# Fitting a nanobody to bacterial thioredoxin

This site on bacterial thioredoxin poses a mixed chemical problem. A proline-rich loop and a phenylalanine offer nonpolar surface, while the neighbouring helices carry arginines and acidic residues, which are costly to bury without polar partners. The binder, a nanobody, has to accommodate both. All structures and binding changes here come from a computer model assessing predicted interfaces, and none is measured.

Target sequence: MAGIQDVSSQAFDAVIRDSQVPVLVDFWADWCAPCKAMEPMLEEMNQLLGGRVRFVKVNVDEARQIAIRYQIQSVPTLLVFQAGRPVDTITGVPPRFTLRDRIEKHVL

Starting nanobody: QVQLQESGGGLVQAGGSLRLSCAASGNISRIIETGWYRQAPGKERELVAGIAIAGNTGYADSVKGRFTISRDNAKNTVYLQMNSLKPEDTAVYYCAVAKLLSPDSPTVEDYWGQGTQVTVSS

Predicted complex (target, then binder):
Amino acid sequence: MAGIQDVSSQAFDAVIRDSQVPVLVDFWADWCAPCKAMEPMLEEMNQLLGGRVRFVKVNVDEARQIAIRYQIQSVPTLLVFQAGRPVDTITGVPPRFTLRDRIEKHVL
Amino acid sequence: QVQLQESGGGLVQAGGSLRLSCAASGNISRIIETGWYRQAPGKERELVAGIAIAGNTGYADSVKGRFTISRDNAKNTVYLQMNSLKPEDTAVYYCAVAKLLSPDSPTVEDYWGQGTQVTVSS
């Protein structure tokens, strides 16, 4: 059930820089109903791709400096990181096929 | 259980338009998303556009602003309006749906049509 790790502001940089695979970061908030509605889709993607992509989530209210650094203006926002740098941004709740395609393009 | 029939493909000159249709029949309950994919000769199949049951849409970067996906609920049909077509849009276009395995499961199954050819001449 809880396969996607919540990452703190203090742990974020290490997670992004140390990952051997792309990292998908789900920026969310407790007050964000669309974020919660997206959780089953992200869990499915994690089950499908979790060996080739690392999925984590970041609460924008608890890690505000991270949200500011990456210019997160709305939730949900998904960022894909590769080699420590953001390479893709998806705002809002994408269709499942769209999300899978965007993630898979970064998996070698 | 789900049958998908694509139509609307054909030959068109660059700059032209086509409208693809994907009609779903059979056991269409619990379909949560329809997508359009394409595969050009010698290339991997790629997503073109998707539409979820809630109405949110998504597009490949290569088609944004030129293609529009829409749904007619009365006909159980999803459309792909393709404008400003380019020779690189030439491909076999496939319709796919994602359907929940059961009302109680978050697991989905994908169903595919046989495809329709789109050829854009310069």

Numbering is sequential along each chain, with no antibody scheme. Every substitution is in the binder, and each step is made on the running best and compared with it.

At the start, binder Glu33 in CDR1 lies against target Pro95, Arg96 and Phe97. Framework Tyr37 and Leu47 also meet that phenylalanine, CDR2 reaches target Val93, and CDR3 extends to target Glu44 and Arg100.

## Step 1: p.Gly35Tyr + p.Asn56Trp + p.Gly58Asp

With p.Gly35Tyr + p.Asn56Trp + p.Gly58Asp, predicted thioredoxin binding is greatly diminished. Originally, Gly35 in CDR1 grazes target Phe97, while in CDR2 Asn56 hydrogen-bonds to the target Val93 backbone and Gly58 skims Pro95 and Thr98. The variant has no reliable pose. Crowding is plausible, but no single substitution can be blamed.

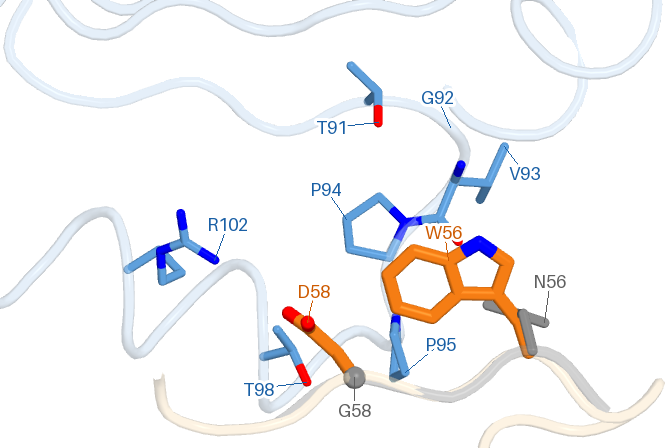
p.Asn56Trp + p.Gly58Asp overlaid on the earlier pose near target Val93, Pro95 and Thr98, with old side chains gray, new ones orange and target residues blue. In every panel, a dashed line is a polar contact in that particular model; the discussion ignores those that don't recur across predictions.

## Step 2: p.Asn56Phe + p.Thr57Asp

As for p.Asn56Phe + p.Thr57Asp, the binder ends up binding far worse in the model, which cannot place it confidently. Phenylalanine cannot make asparagine's hydrogen bond, and aspartate puts a charge where Thr57 brushes target Pro95. Either could contribute.

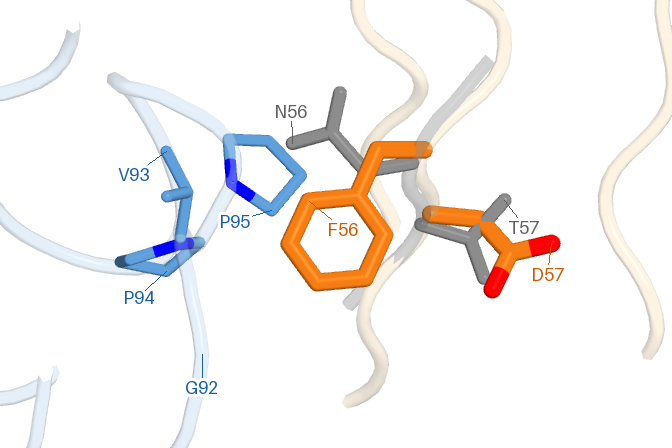
p.Asn56Phe + p.Thr57Asp overlaid on the earlier pose beside target Val93 and Pro95.

## Step 3: p.Gly50Val

For p.Gly50Val, the model expects binding to fall sharply. Gly50 in CDR2 only just reaches target Pro95 and Thr98, and valine leaves no dependable pose. The glycine probably gives the target room to approach.

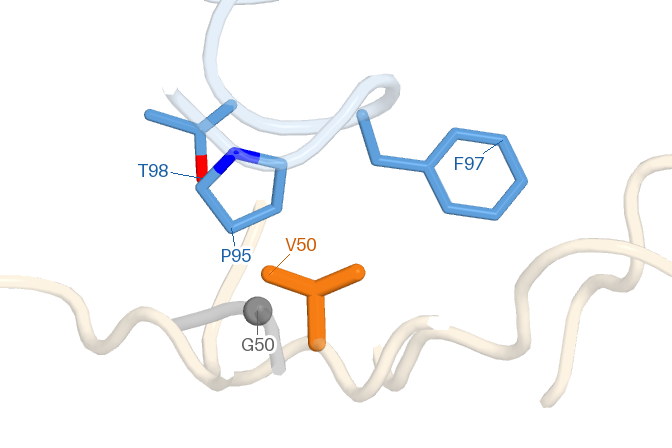
p.Gly50Val near target Pro95, Phe97 and Thr98.

## Step 4: p.Gly58Tyr

The p.Gly58Tyr mutant has much weaker predicted binding. Glycine's light contact with target Pro95 and Thr98 gives way to an uncertain pose, suggesting that a large ring is hard to accommodate here.

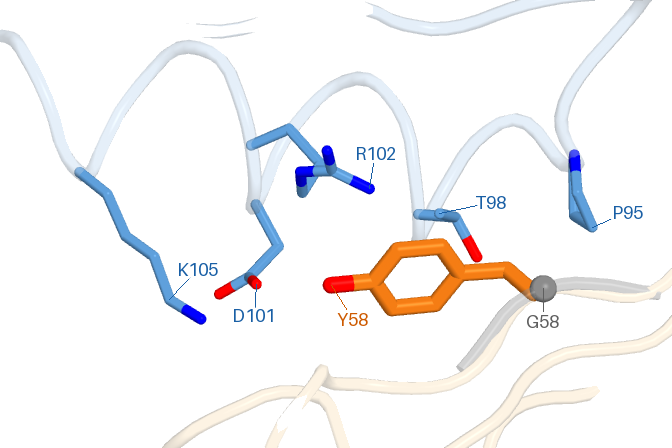
p.Gly58Tyr overlaid on the earlier pose near target Pro95, Thr98 and Arg102.

## Step 5: p.Asn56Met

With p.Asn56Met, the binder is predicted to bind far worse, and no convincing pose emerges. Methionine is longer than asparagine and lacks the amide that suits the target Val93 backbone, so both size and polarity may matter.

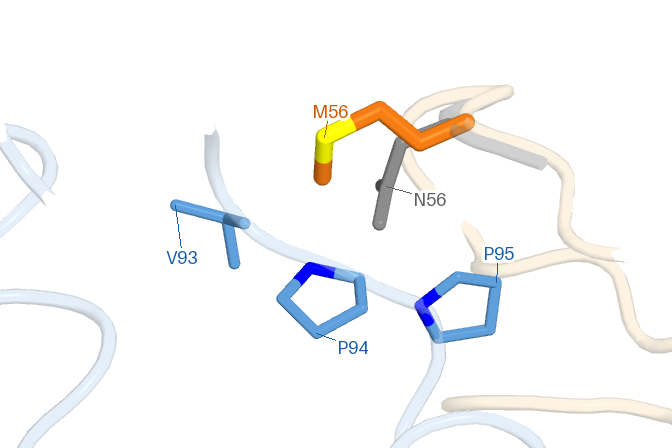
p.Asn56Met beside target Val93, Pro94 and Pro95.

## Step 6: p.Glu33Asp + p.Lys99Arg + p.Thr107Leu

For p.Glu33Asp + p.Lys99Arg + p.Thr107Leu, the model expects binding to rise. Asp33 keeps glutamate's packing on target Pro95, Arg96 and Phe97 and its hydrogen bonds to the backbone of the latter two. In CDR3, position 99 still has no lasting contact, while Leu107 begins to brush target Glu44 and Gln47. The shorter acid or the leucine may help, though neither is isolated. This becomes the running best.

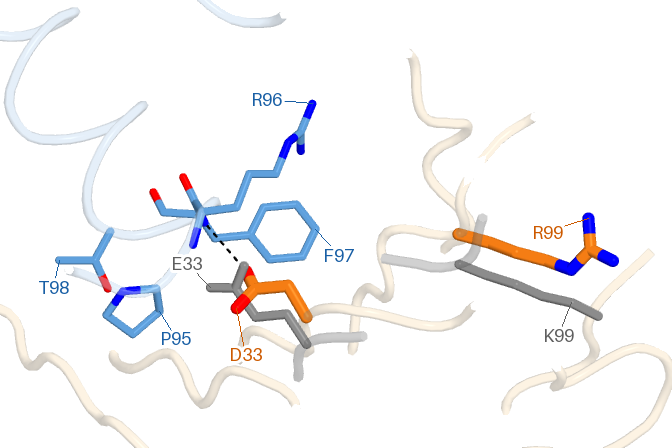
p.Glu33Asp + p.Lys99Arg, with target Pro95, Arg96 and Phe97.

## Step 7: p.Ala98His

In the p.Ala98His mutant, computed binding is severely diminished. Ala98 in CDR3 nestles against target Arg96 and Phe97, whereas histidine yields no trustworthy pose. A space that suits a methyl group is probably too tight for a ring.

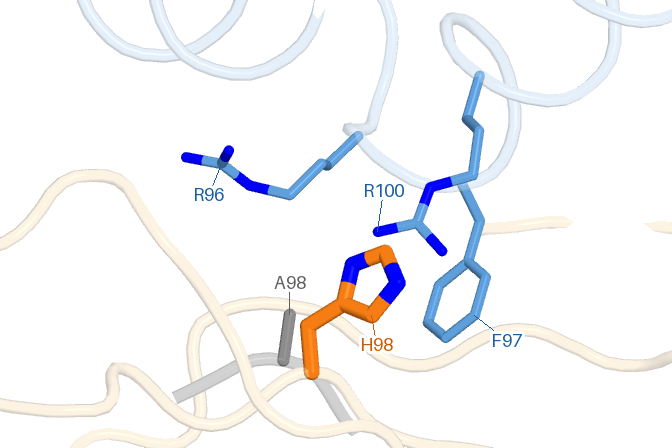
p.Ala98His near target Arg96, Phe97 and Arg100.

## Step 8: p.Asp33Glu + p.Ala98Trp

As for p.Asp33Glu + p.Ala98Trp, predicted binding ends up far worse, with no settled pose. Both original residues rest on target Arg96 and Phe97. Glutamate fits in the starting design, so the bulky tryptophan is the likelier cause.

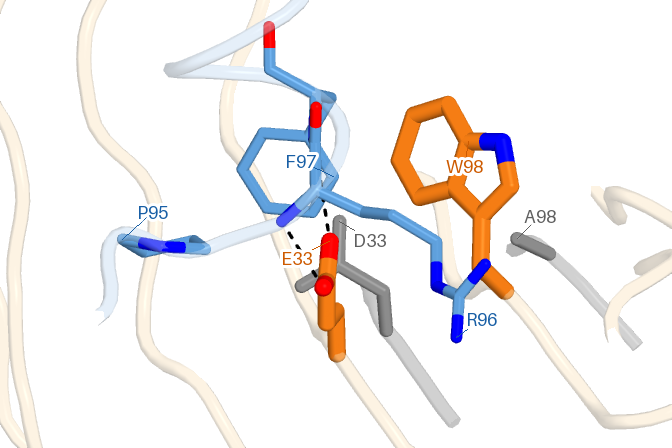
p.Asp33Glu + p.Ala98Trp beside target Pro95, Arg96 and Phe97.

## Step 9: p.Gly35Val

For p.Gly35Val, the model expects binding to fall. Valine presses on target Phe97, which glycine only grazes, and the pose shifts. Binder Asp33 gains a salt bridge to target Arg96 but loses its packing on Pro95 and Arg96 and its hydrogen bond to the Arg96 backbone. Filling one gap appears to spoil the neighbouring fit.

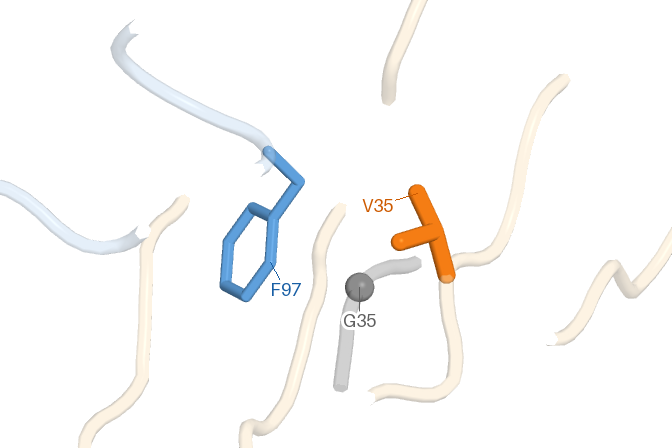
p.Gly35Val next to target Phe97.

## Step 10: p.Ile51Thr + p.Leu107Tyr

Predicted binding of the p.Ile51Thr + p.Leu107Tyr mutant is much diminished. Position 51 in CDR2 stays in marginal contact with target Pro95. Tyr107 lies against target Gln47, where leucine only brushes Glu44 and Gln47. These contacts do not explain the loss.

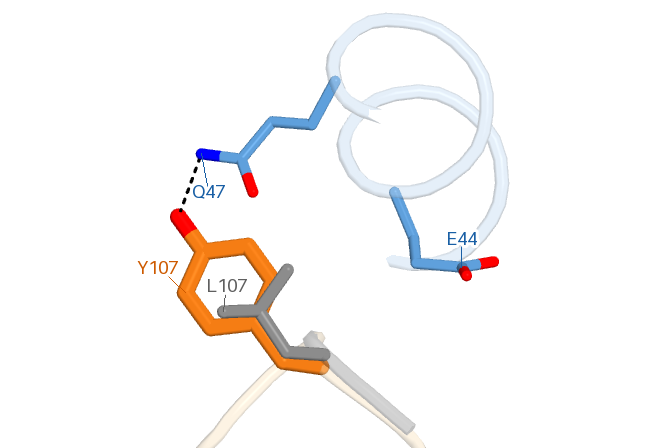
p.Leu107Tyr beside target Glu44 and Gln47.

## Step 11: p.Val108Thr

With p.Val108Thr, the binder ends up binding better in the model. Threonine keeps valine's packing on target Glu44 and Arg96 and adds hydrogen bonds to Glu44 through both side chain and backbone. Binder Leu107 also settles against Glu44. Swapping a methyl for a hydroxyl likely gives the carboxylate a partner without changing the shape. The substitution joins the running best.

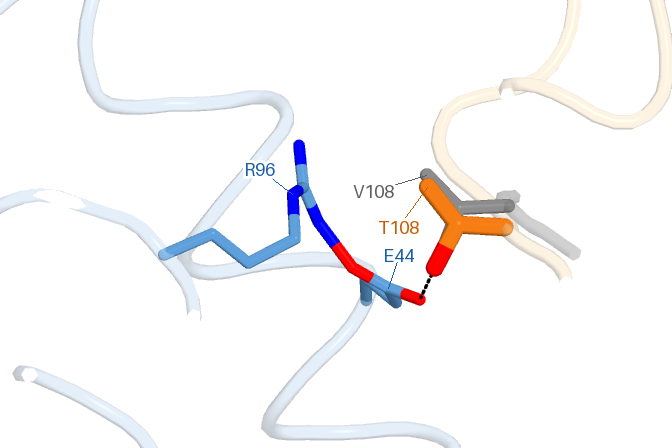
p.Val108Thr with target Glu44 and Arg96.

## Step 12: p.Asn56Arg

For p.Asn56Arg, the model expects binding to drop. Arginine rests on target Val93 but gives up the hydrogen bond to its backbone. Together with methionine, this suggests that a compact polar residue fits better than a long one.

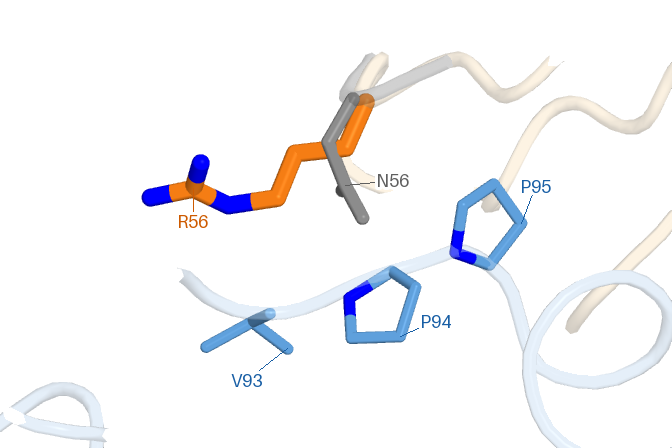
p.Asn56Arg beside target Val93, Pro94 and Pro95.

## Step 13: p.Ala52Asp + p.Asp110Glu

The p.Ala52Asp + p.Asp110Glu mutant shows enhanced predicted binding. In the running best, Asp110 of CDR3 forms a salt bridge with target Arg100 alone; glutamate pairs with Arg96 as well and still touches Phe97. Asp52 in CDR2 lies on target Pro95 as alanine does, and binder Asn56 trades its hydrogen bond for packing on target Val93 and Pro95. Glutamate's longer reach may help, but the two effects cannot be separated. Both substitutions are carried forward.

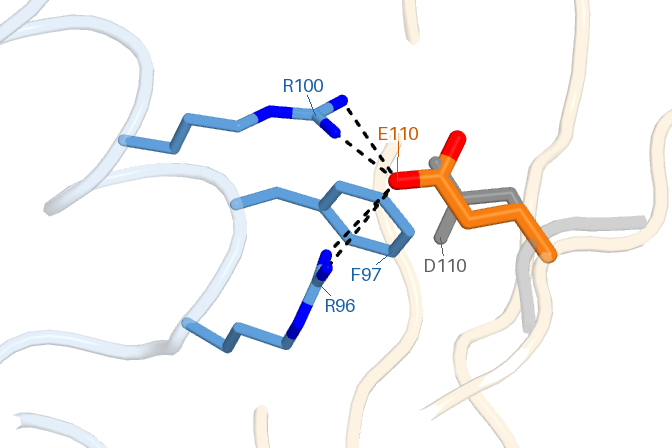
p.Asp110Glu with target Arg96, Phe97 and Arg100.

## Step 14: p.Asp33Tyr + p.Pro106Tyr + p.Leu107Val

As for p.Asp33Tyr + p.Pro106Tyr + p.Leu107Val, the binder is expected to bind far worse, and its pose becomes uncertain. The substitutions remove the acid that grips the target Arg96 and Phe97 backbone, and alter CDR3 where Pro106 meets target Pro40 and Glu43 and Leu107 meets Glu44 and Gln47. Either region could be responsible.

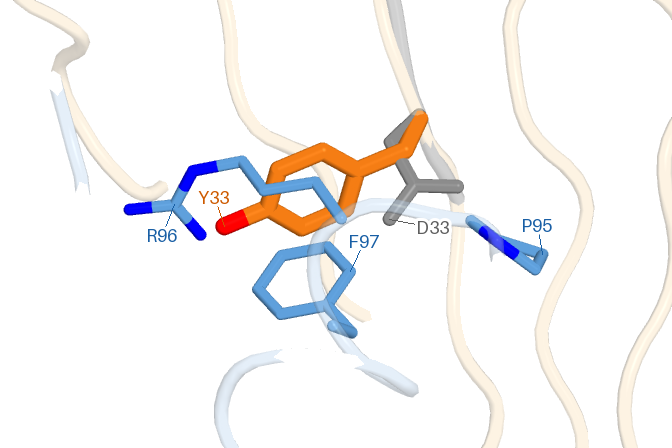
p.Asp33Tyr overlaid on the earlier pose near target Pro95, Arg96 and Phe97.

## Step 15: p.Val97Leu + p.Pro106Phe + p.Glu110Asp

For p.Val97Leu + p.Pro106Phe + p.Glu110Asp, the model expects binding to fall steeply. Binder position 97 in CDR3 still only grazes target Phe97, and Asp110 retains the salt bridges to both arginines. Phe106 adds target Glu44 to proline's contacts, while binder Leu107 loses it. Such small changes hardly explain the drop, although removing proline may loosen the loop.

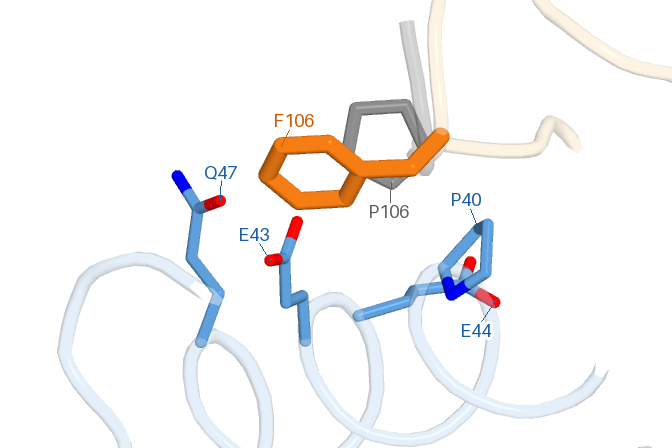
p.Pro106Phe beside target Pro40, Glu43 and Glu44.

## Step 16: p.Gly50Asn + p.Asn56Leu

With p.Gly50Asn + p.Asn56Leu, modelled binding is greatly diminished and no credible pose remains. Gly50, close to target Pro95 and Thr98, gains a side chain, and Asn56, resting on target Val93 and Pro95, turns nonpolar. Each echoes an earlier unfavourable change, so both may contribute.

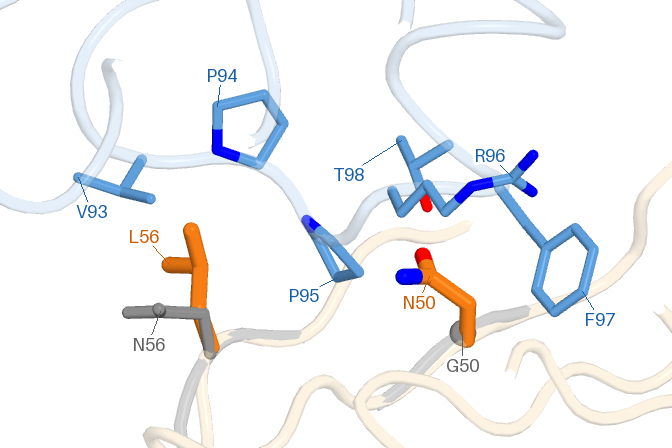
p.Gly50Asn + p.Asn56Leu overlaid on the earlier pose near target Val93, Pro95 and Thr98.

## Step 17: p.Gly58Tyr

With p.Gly58Tyr on the current running best, the binder ends up binding worse in the model. This time the complex holds, and tyrosine lies on target Pro95 and Thr98, which glycine only skims. Binder Asn56 loses its contact with target Val93, so the ring seems to disturb the fit of CDR2.

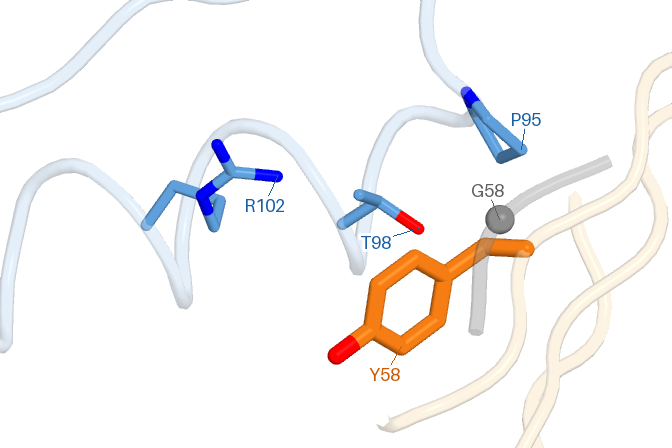
p.Gly58Tyr with target Pro95, Thr98 and Arg102.

## Step 18: p.Asp52Asn + p.Ala96Leu + p.Leu107Gln

For p.Asp52Asn + p.Ala96Leu + p.Leu107Gln, the model expects a large fall in binding. Binder Asn52 and Asn56 hydrogen-bond to the target Val93 backbone, but Asn56 loses its packing and Gln107 scarcely reaches target Glu44 and Gln47. Leu96 in CDR3 meets target Phe97 as alanine does, while binder Asp33 loses its hydrogen bond to that residue's backbone. Leucine may be nudging the ring, though its effect is not isolated.

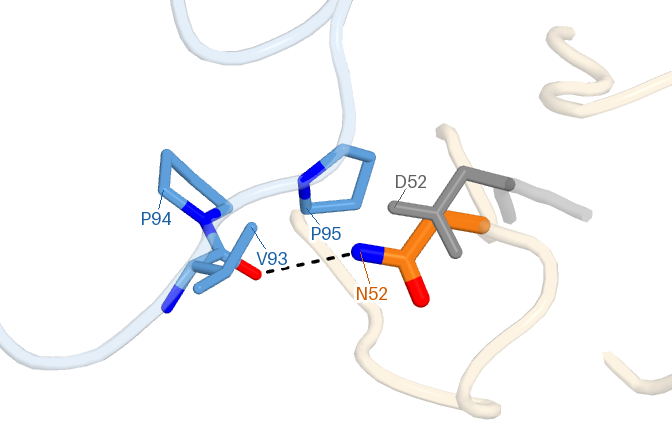
p.Asp52Asn beside target Val93, Pro94 and Pro95.

## Step 19: p.Ala98Gly + p.Leu107Ala

The p.Ala98Gly + p.Leu107Ala mutant has far weaker predicted binding. Gly98 largely loses contact with target Arg96 and Phe97, as Ala107 does with Glu44 and Gln47. Binder Asp33 exchanges its Pro95 packing and Arg96 backbone hydrogen bond for a salt bridge to Arg96. Binder Pro106 gains contact with Glu44, but Thr108 loses its backbone hydrogen bond there. Trimming both side chains probably removes support for these polar contacts.

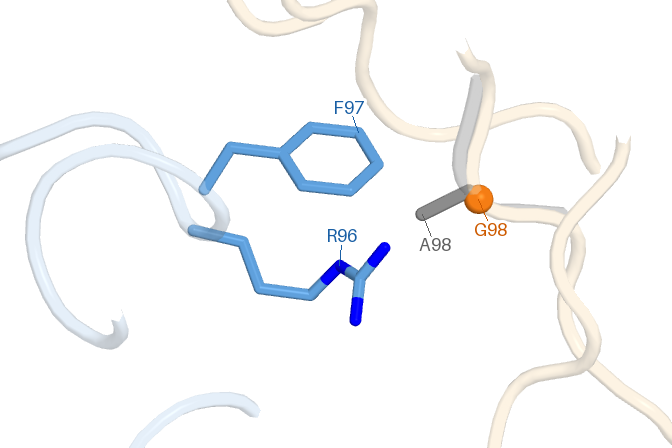
p.Ala98Gly near target Arg96 and Phe97.

## What this target wants

The best design overall comes from step 13 and carries p.Glu33Asp + p.Ala52Asp + p.Lys99Arg + p.Thr107Leu + p.Val108Thr + p.Asp110Glu. It is predicted to bind far better than the starting nanobody, with a confidently modelled interface.

Final nanobody: QVQLQESGGGLVQAGGSLRLSCAASGNISRIIDTGWYRQAPGKERELVAGIDIAGNTGYADSVKGRFTISRDNAKNTVYLQMNSLKPEDTAVYYCAVARLLSPDSPLTEEYWGQGTQVTVSS

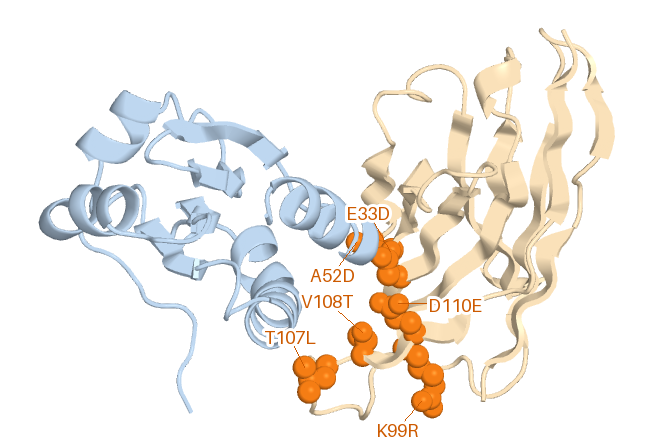
The whole final complex, with the target pale blue, the binder pale orange and side chains that differ from the start as orange spheres.

The predictions favor a close fit around target Pro95, Arg96 and Phe97. Binder Tyr37, Leu47, Ala96 and Ala98 surround the phenylalanine, and a short acid at 33 holds the adjoining backbone. Glycines at binder positions 35, 50 and 58 appear to supply clearance, and compact polar residues at 52 and 56 sit along the target loop.

Toward the charged helices, the model favors a small hydroxyl side chain at binder position 108 for target Glu44, the only gain traced to a single substitution. It also favors an acid at 110 for target Arg96 and Arg100, with Pro106 and Leu107 lying along the helix from target Pro40 to Gln47.

The changes to avoid, on these predictions, are filling the glycine positions, putting rings at 98, placing long or nonpolar residues at 56, and trimming 98 and 107 together. An added contact is a poor bargain when it disturbs the fit around the target's Arg96 and Phe97 backbone.